User: The target is a glyoxalase/bleomycin resistance/extradiol dioxygenase family protein from Fluviispira.

Target sequence: MAKQIFVNLPVLDLNKSKDFFKKIGFKFNKKYTDNNAACLALGKNIFVMILSNDFFKNFTKKHISNAKNSTEVLVAISFESKKKIDSIMSKALKAGASKSRDPQDLGYMYSQSFEDLDGHIWELFWMNEKKMAIELKKMRKNQK

Starting minibinder: MKLFKLEDDDEEDKPILLYAAKQIVAIGRKKGLTGKENREKMKKILREYAKNSNARLIAKLARFGVKLIEDNPDKPLDEVFALFMADLAQ

In silico complex, binder last:
């Protein structure tokens, strides 16, 4: 079983990106945050490293893609409630994020999405487990 | 014997420390700095990280790397990198 995840994303202006993520309420580990990289500690074993382009080049021979013009990856994070998701979205838009799409509310799942300053897509979602169980029970009954 | 010491407040961050250490080693290997002849170039890189980083534990890791290179003059850098990672993982 995996122990941790470290997602590494290149950013054009590390200082502006640090300010952006701080404004949306994401926590940095300052002991591992400098002019080359910043450590977003999103959960106990969930880390996103944002790296300057010059530092990111040390880890690949490929060109660094432009996330404003091309999508390779989407980072999806589950949160405890719709209220938490709405709070993060409000702060992200005020801090300069772009709205990626309209909110989705399926009753059993709620999600919103933003693009950060570099165009990386962040999806925030919440699953209502009680409502999911009800929908599965309805599906089983209809399959009789 | 464990050579790199973390204070109690820093122990919960050990996974991040090990990841940062792995990135330092990866940079040296990407630049082809694996033999004895590369010790001075690798020390220069590590000293620049230590001098220019305001991330307390990144600077401390870089200084530890310099010390291990200096304390192991007869080993190729690949072996020093292995000692670096093994000590940090303890």
């Amino acid at each position: 079983m995996a122990k941790q995840i470290f997602v590494n994303l290149p950013v054009l202006d590390l200082n502006k990106s640090k300010d952006f993520f701080k404004k949306i309420g994401f926590k940095f580990n300052k002991k591992y945050t400098d002019n080359n990289a910043a450590c977003l500690a999103l959960g106990k074993n969930i880390f996103v490293m944002i790296l300057s382009n010059d530092f990111f080049k040390n880890f690949t021979k490929k060109h660094i893609s432009n996330a404003k013009n091309s999508t390779e990856v989407l980072v999806a994070i589950s949160f405890e409630s719709k209220k938490k998701i709405d709070s993060i979205m409000s702060k992200a838009l005020k801090a300069g994020a772009s709205k990626s799409r309209d909110p989705q509310d399926l009753g059993y799942m709620y999600s919103q999405s933003f693009e950060d300053l570099d165009g990386h897509i962040w999806e925030l979602f919440w699953m209502n487990e009680k409502k999911m169980a009800i929908e599965l029970k309805k599906m089983r009954k209809n399959q009789k | 014997m464990k050579l790199f010491k973390l204070e109690d407040d820093d122990e919960e961050d050990k996974p991040i420390l090990l990841y940062a250490a792995k990135q330092i080693v990866a940079i040296g290997r990407k630049k082809g700095l694996t033999g004895k002849e590369n010790r001075e170039k690798m020390k220069k890189i590590l000293r620049e990280y230590a001098k220019n980083s305001n991330a307390r534990l990144i600077a401390k890791l870089a200084r530890f790397g310099v010390k291990l290179i200096e304390d192991n003059p007869d080993k190729p850098l690949d072996e020093v990198f292995a000692l670096f990672m093994a000590d940090l993982a303890q």

Reply: All structures and effects discussed here are model-based predictions, untested by experiment.

User: Do Y19F and K30S, in the binder's first helix, leave binding intact?

Reply: Yes, and they are predicted to improve it. Tyr19 rests against target Phe6 and hydrogen-bonds to Asn8. Phe19 gives up that bond but adds target Met49, a nonpolar neighbor that plausibly suits a ring without a hydroxyl. Ser30 hydrogen-bonds to the target backbone at Asn58, replacing lysine's bonds at Lys57 and Thr60. Either substitution could be responsible, and both enter the current lead.

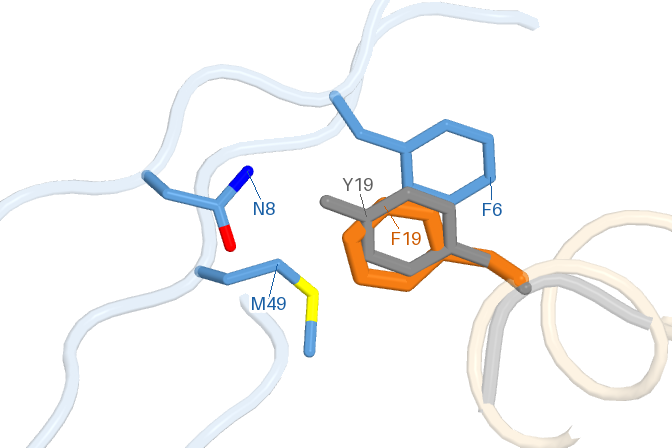
Y19F beside target Phe6, Asn8 and Met49, with the old side chain gray, the new one orange and target residues blue. Dashes in these pictures mark polar contacts in a single prediction; the discussion ignores those that don't recur across predictions.

User: Is binding better after A55Y, in the loop before helix 3?

Reply: No, it is predicted to be far worse. Ala55 nestles against target Tyr32, Thr33 and Asp34, probably leaving too little room for a large ring. The variant cannot be placed reliably on the target, so crowding is only an inference.

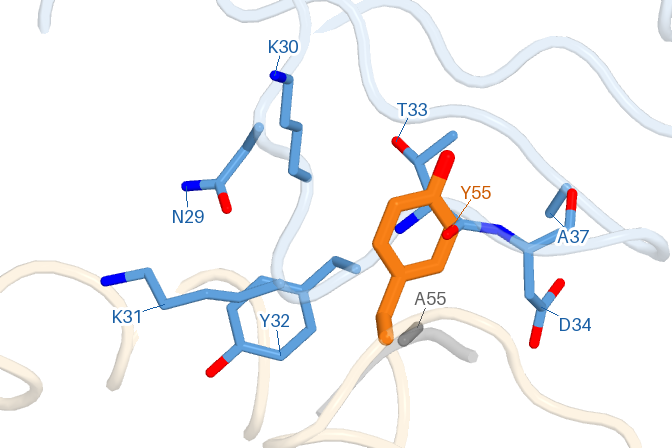
A55Y laid onto the earlier design's pose, near target Tyr32, Thr33 and Asp34.

User: Do F19L in helix 1 and I58Q in helix 3 reduce binding?

Reply: Yes, sharply, in the prediction, and no dependable binding arrangement emerges. Leucine removes the ring facing target Phe6 and Met49, while glutamine puts a polar group where Ile58 meets target Tyr32. Either could weaken the nonpolar contact.

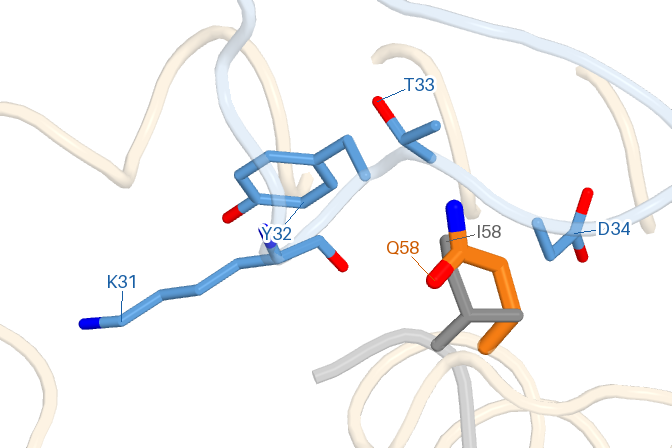
I58Q near target Lys31, Tyr32, Thr33 and Asp34.

User: Does binding survive D13H, in the loop before helix 1, with K31Y in that helix?

Reply: No, predicted binding is badly impaired. Asp13 hydrogen-bonds to target Asn29 and forms a salt bridge with target Lys31, whereas the binder's own Lys31 only grazes target Asn58. Losing the negative charge is a plausible cause, but the variant's placement is uncertain and the tyrosine may contribute.

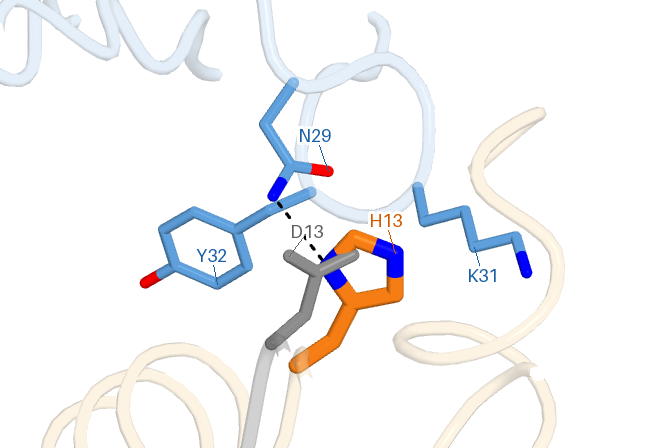
D13H near target Asn29, Lys31 and Tyr32.

User: Is binding better with D13M and I58K?

Reply: No, the model finds it far worse, again without a trustworthy placement. Methionine cannot form Asp13's salt bridge, and lysine trades Ile58's nonpolar surface at target Tyr32 for a positive charge near target Lys31. Their separate costs are unknown.

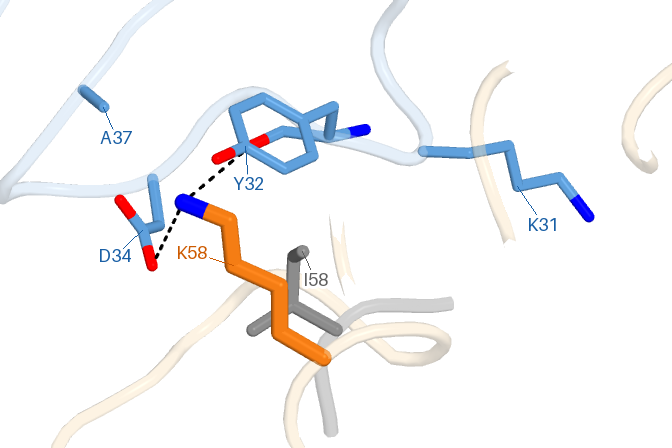
I58K near target Lys31, Tyr32, Asp34 and Ala37.

User: Do S30A and Y49M, the latter in helix 2, weaken binding?

Reply: Yes, they are expected to weaken it. Alanine lacks the hydroxyl that bonds to the backbone of target Asn58, and only brushes that residue. Met49 loses tyrosine's light touch on target Asn36 and Phe55. This round alone cannot say which loss matters.

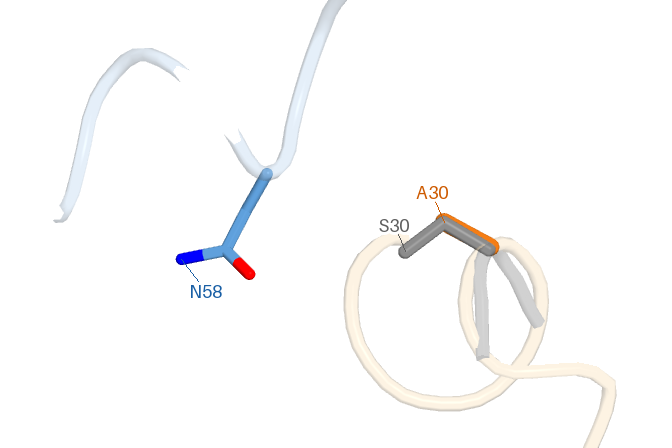
S30A beside target Asn58.

User: Do D9Y, in the early loop, and I16L, in helix 1, leave binding intact?

Reply: No, they impair predicted binding. Leu16 keeps isoleucine's target neighbors, Asn29, Tyr32, Cys39 and Phe47, while position 9 shifts its faint contact from target Lys31 to Tyr32. Elsewhere, binder Asp10 loses its salt bridge to Lys31, and Ala55 loses contact with Tyr32 and Thr33. New hydrogen bonds from binder Asn52 and Asn54 to target Asn35 apparently don't compensate. Either substitution could drive this rearrangement.

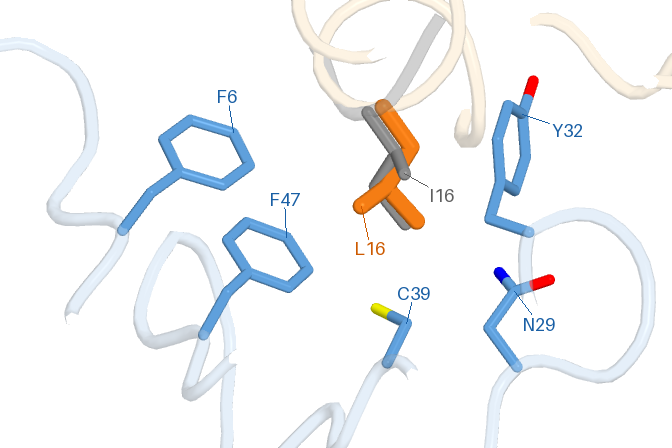
I16L among target Phe6, Asn29, Tyr32, Cys39 and Phe47.

User: Is binding better after Y49M alone?

Reply: Not better; it is predicted to be about the same, so the current lead stays. Tyrosine's glancing contacts with target Asn36 and Phe55 seem dispensable, which points to S30A in the earlier pair. Yet Ser30's hydrogen bond disappears here too, so losing that bond doesn't fully explain the earlier decline.

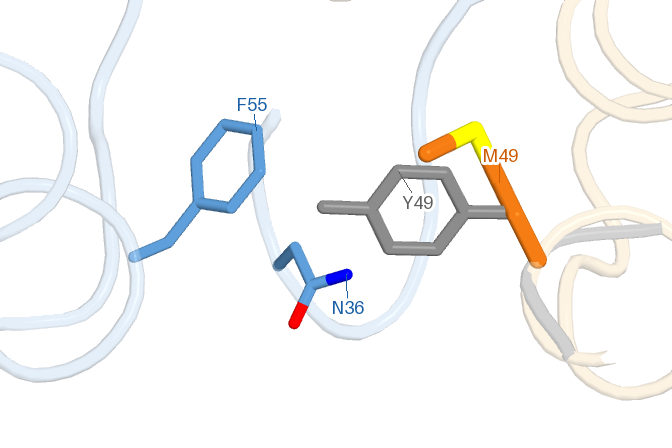
Y49M near target Asn36 and Phe55.

User: Do L57M in helix 3 and D78E in helix 4 reduce binding?

Reply: No, they increase it in the model, and both join the current lead. Like leucine, Met57 lies against target Lys31 and Tyr32 and makes a backbone-to-backbone hydrogen bond with Lys31. Position 78 has no lasting target contact before or after. Flexible methionine may fit more comfortably, but the contacts don't explain the gain or assign the credit.

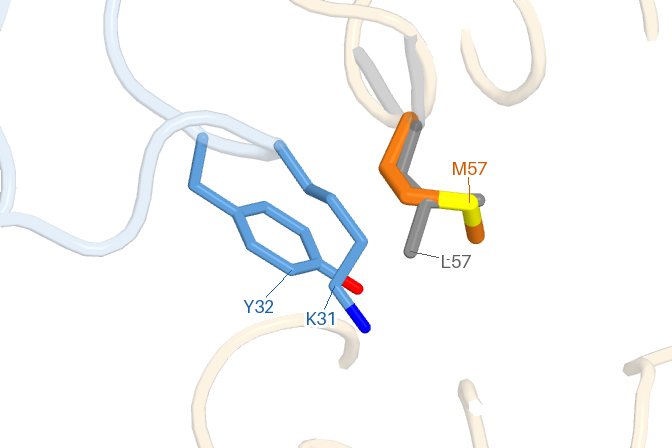
L57M against target Lys31 and Tyr32.

User: Does D10Q, in the early loop, preserve binding?

Reply: No, predicted binding suffers. Asp10 forms a salt bridge with target Lys31, which neutral glutamine only skims. With nothing else substituted, this suggests that the charge pairing matters.

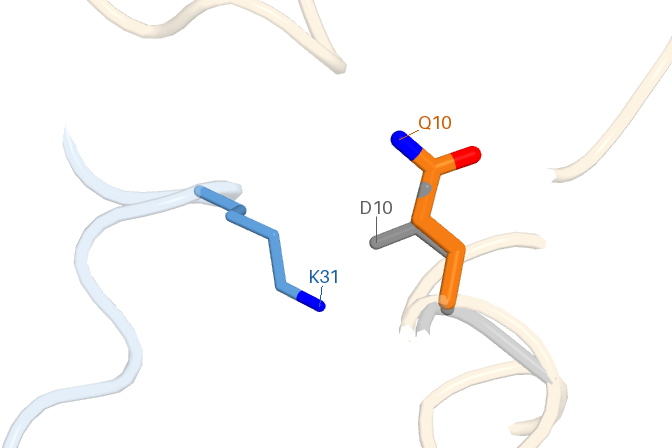
D10Q near target Lys31.

User: Is binding better after M57N?

Reply: Not better; it is computed to be essentially unchanged, and Met57 stays. Asparagine keeps the backbone bond and the contacts with target Lys31 and Tyr32, and adds a hydrogen bond to Tyr32. That bond may offset the loss of nonpolar surface, and the backbone bond needs no particular side chain.

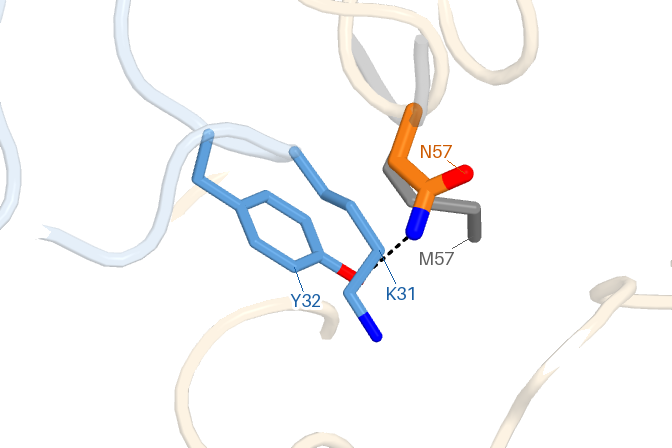
M57N beside target Lys31 and Tyr32.

User: Does S53R, in the loop after helix 2, reduce binding?

Reply: Yes, the prediction is weaker binding. Ser53 sits against target Asp34 and hydrogen-bonds to it. Arginine could in principle pair with that acid, but it finds no stable target contact, and binder Asn52 takes over at Asp34. A short side chain probably suits this position's geometry better.

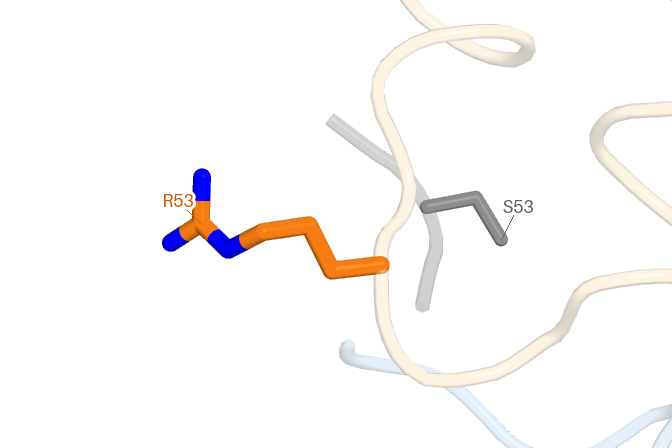
S53R with the old binder laid onto the new pose, where no target residue is close enough to be drawn.

User: Does Y49R leave binding intact?

Reply: Yes, and modelled binding improves, so Arg49 enters the current lead. Where tyrosine only grazes target Asn36 and Phe55, arginine lies against Phe55 and forms a salt bridge with Asp34. Its length and charge together likely explain the gain, since methionine offers length without charge and brings no benefit.

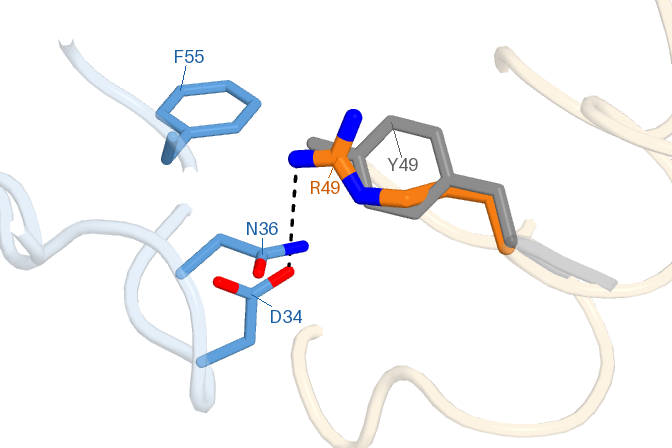
Y49R among target Asp34, Asn36 and Phe55.

User: Is binding better with D10E and D13N?

Reply: No, it is predicted to be worse. Both salt bridges to target Lys31 vanish: Glu10 keeps its charge but hardly contacts the lysine, and neutral Asn13 retains only the hydrogen bond to target Asn29. Binder Asp9 picks up a bridge to Lys31, apparently not enough. Placement of the charge seems to matter, though the two effects aren't separated.

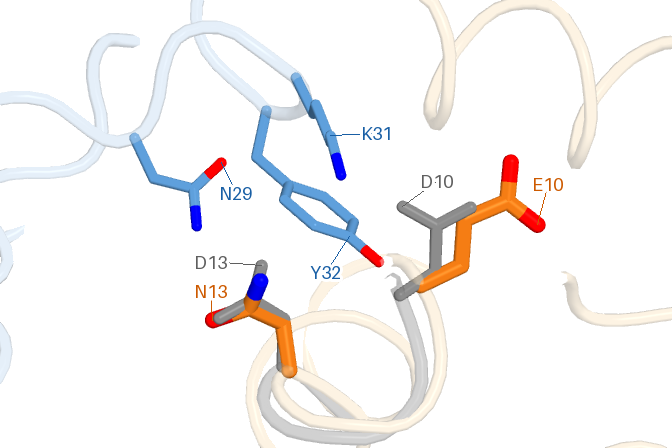
D13N and D10E near target Asn29, Lys31 and Tyr32.

User: Do I16H and F19Y reduce binding?

Reply: Yes, the computed drop is large. His16 loses target Asn29 and brings a polar ring against Tyr32, Cys39 and Phe47, a largely nonpolar patch that probably prefers isoleucine. Tyr19 keeps target Phe6 but trades Met49 for a hydrogen bond to Asn8, while binder Gln23 loses its own bond to Asn8. Binder Leu17 gains a backbone bond to Tyr32, without rescuing the pair.

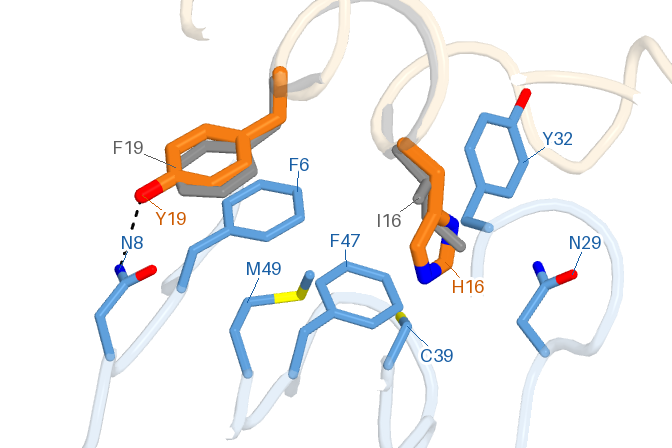
I16H and F19Y near target Phe6, Asn8, Tyr32, Cys39, Phe47 and Met49.

User: Do F19Y and M57N together leave binding intact?

Reply: No, they are expected to impair it. Tyr19 again exchanges target Met49 for the Asn8 bond, and Asn57 again adds its bond to target Tyr32. Because M57N alone is about neutral in an earlier lead, tyrosine is the likelier cause. Extra hydrogen bonds need not make a better interface.

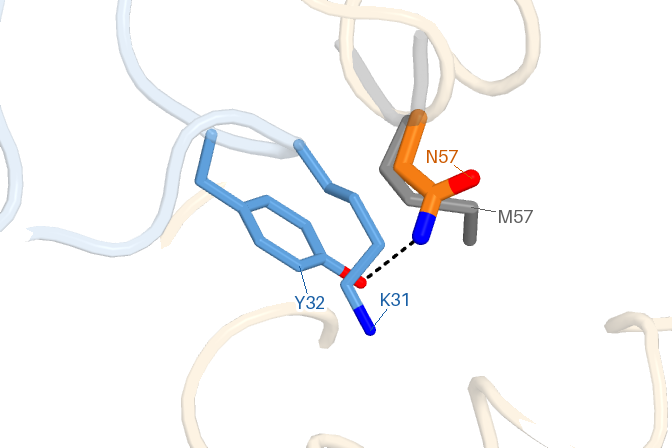
M57N against target Lys31 and Tyr32.

User: Which design comes out best, and what does this target want?

Reply: The best carries Y19F, K30S, Y49R, L57M and D78E, and is predicted to bind far better than the starting design.

Its sequence: MKLFKLEDDDEEDKPILLFAAKQIVAIGRSKGLTGKENREKMKKILRERAKNSNARMIAKLARFGVKLIEDNPDKPLEEVFALFMADLAQ

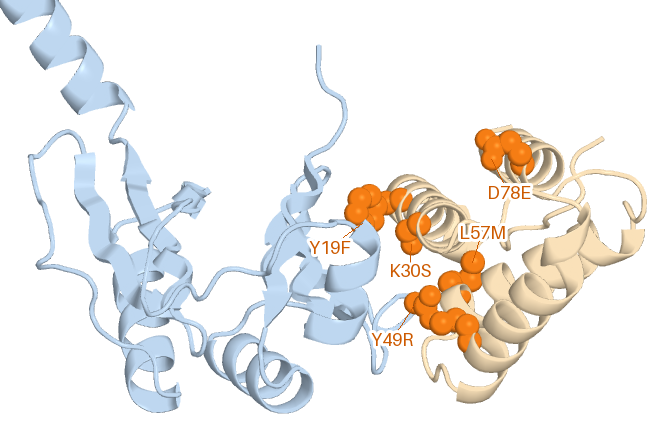
The final complex, with the target pale blue, the binder pale orange and side chains that differ from the start as orange spheres.

The predictions favor a nonpolar face on helix 1, with Ile16 against target Tyr32, Cys39 and Phe47, and Phe19 against Phe6 and Met49. Binder Ala26 and Ile27 meet target Phe59, though neither is varied. Binder Leu17, Ala55, Met57 and Ile58 surround target Tyr32, where position 55 appears to need a small side chain and position 57 accepts asparagine too.

Around this core, they favor Asp10 and Asp13 facing target Lys31, Arg49 and the short Ser53 at target Asp34, and probably Ser30 beside target Asn58. They argue against bulk at 55, arginine at 53 and removing the charge at 10. On the less direct evidence of paired substitutions, they also disfavor losing the acid at 13, polar side chains at 16 or 58, and tyrosine or leucine at 19.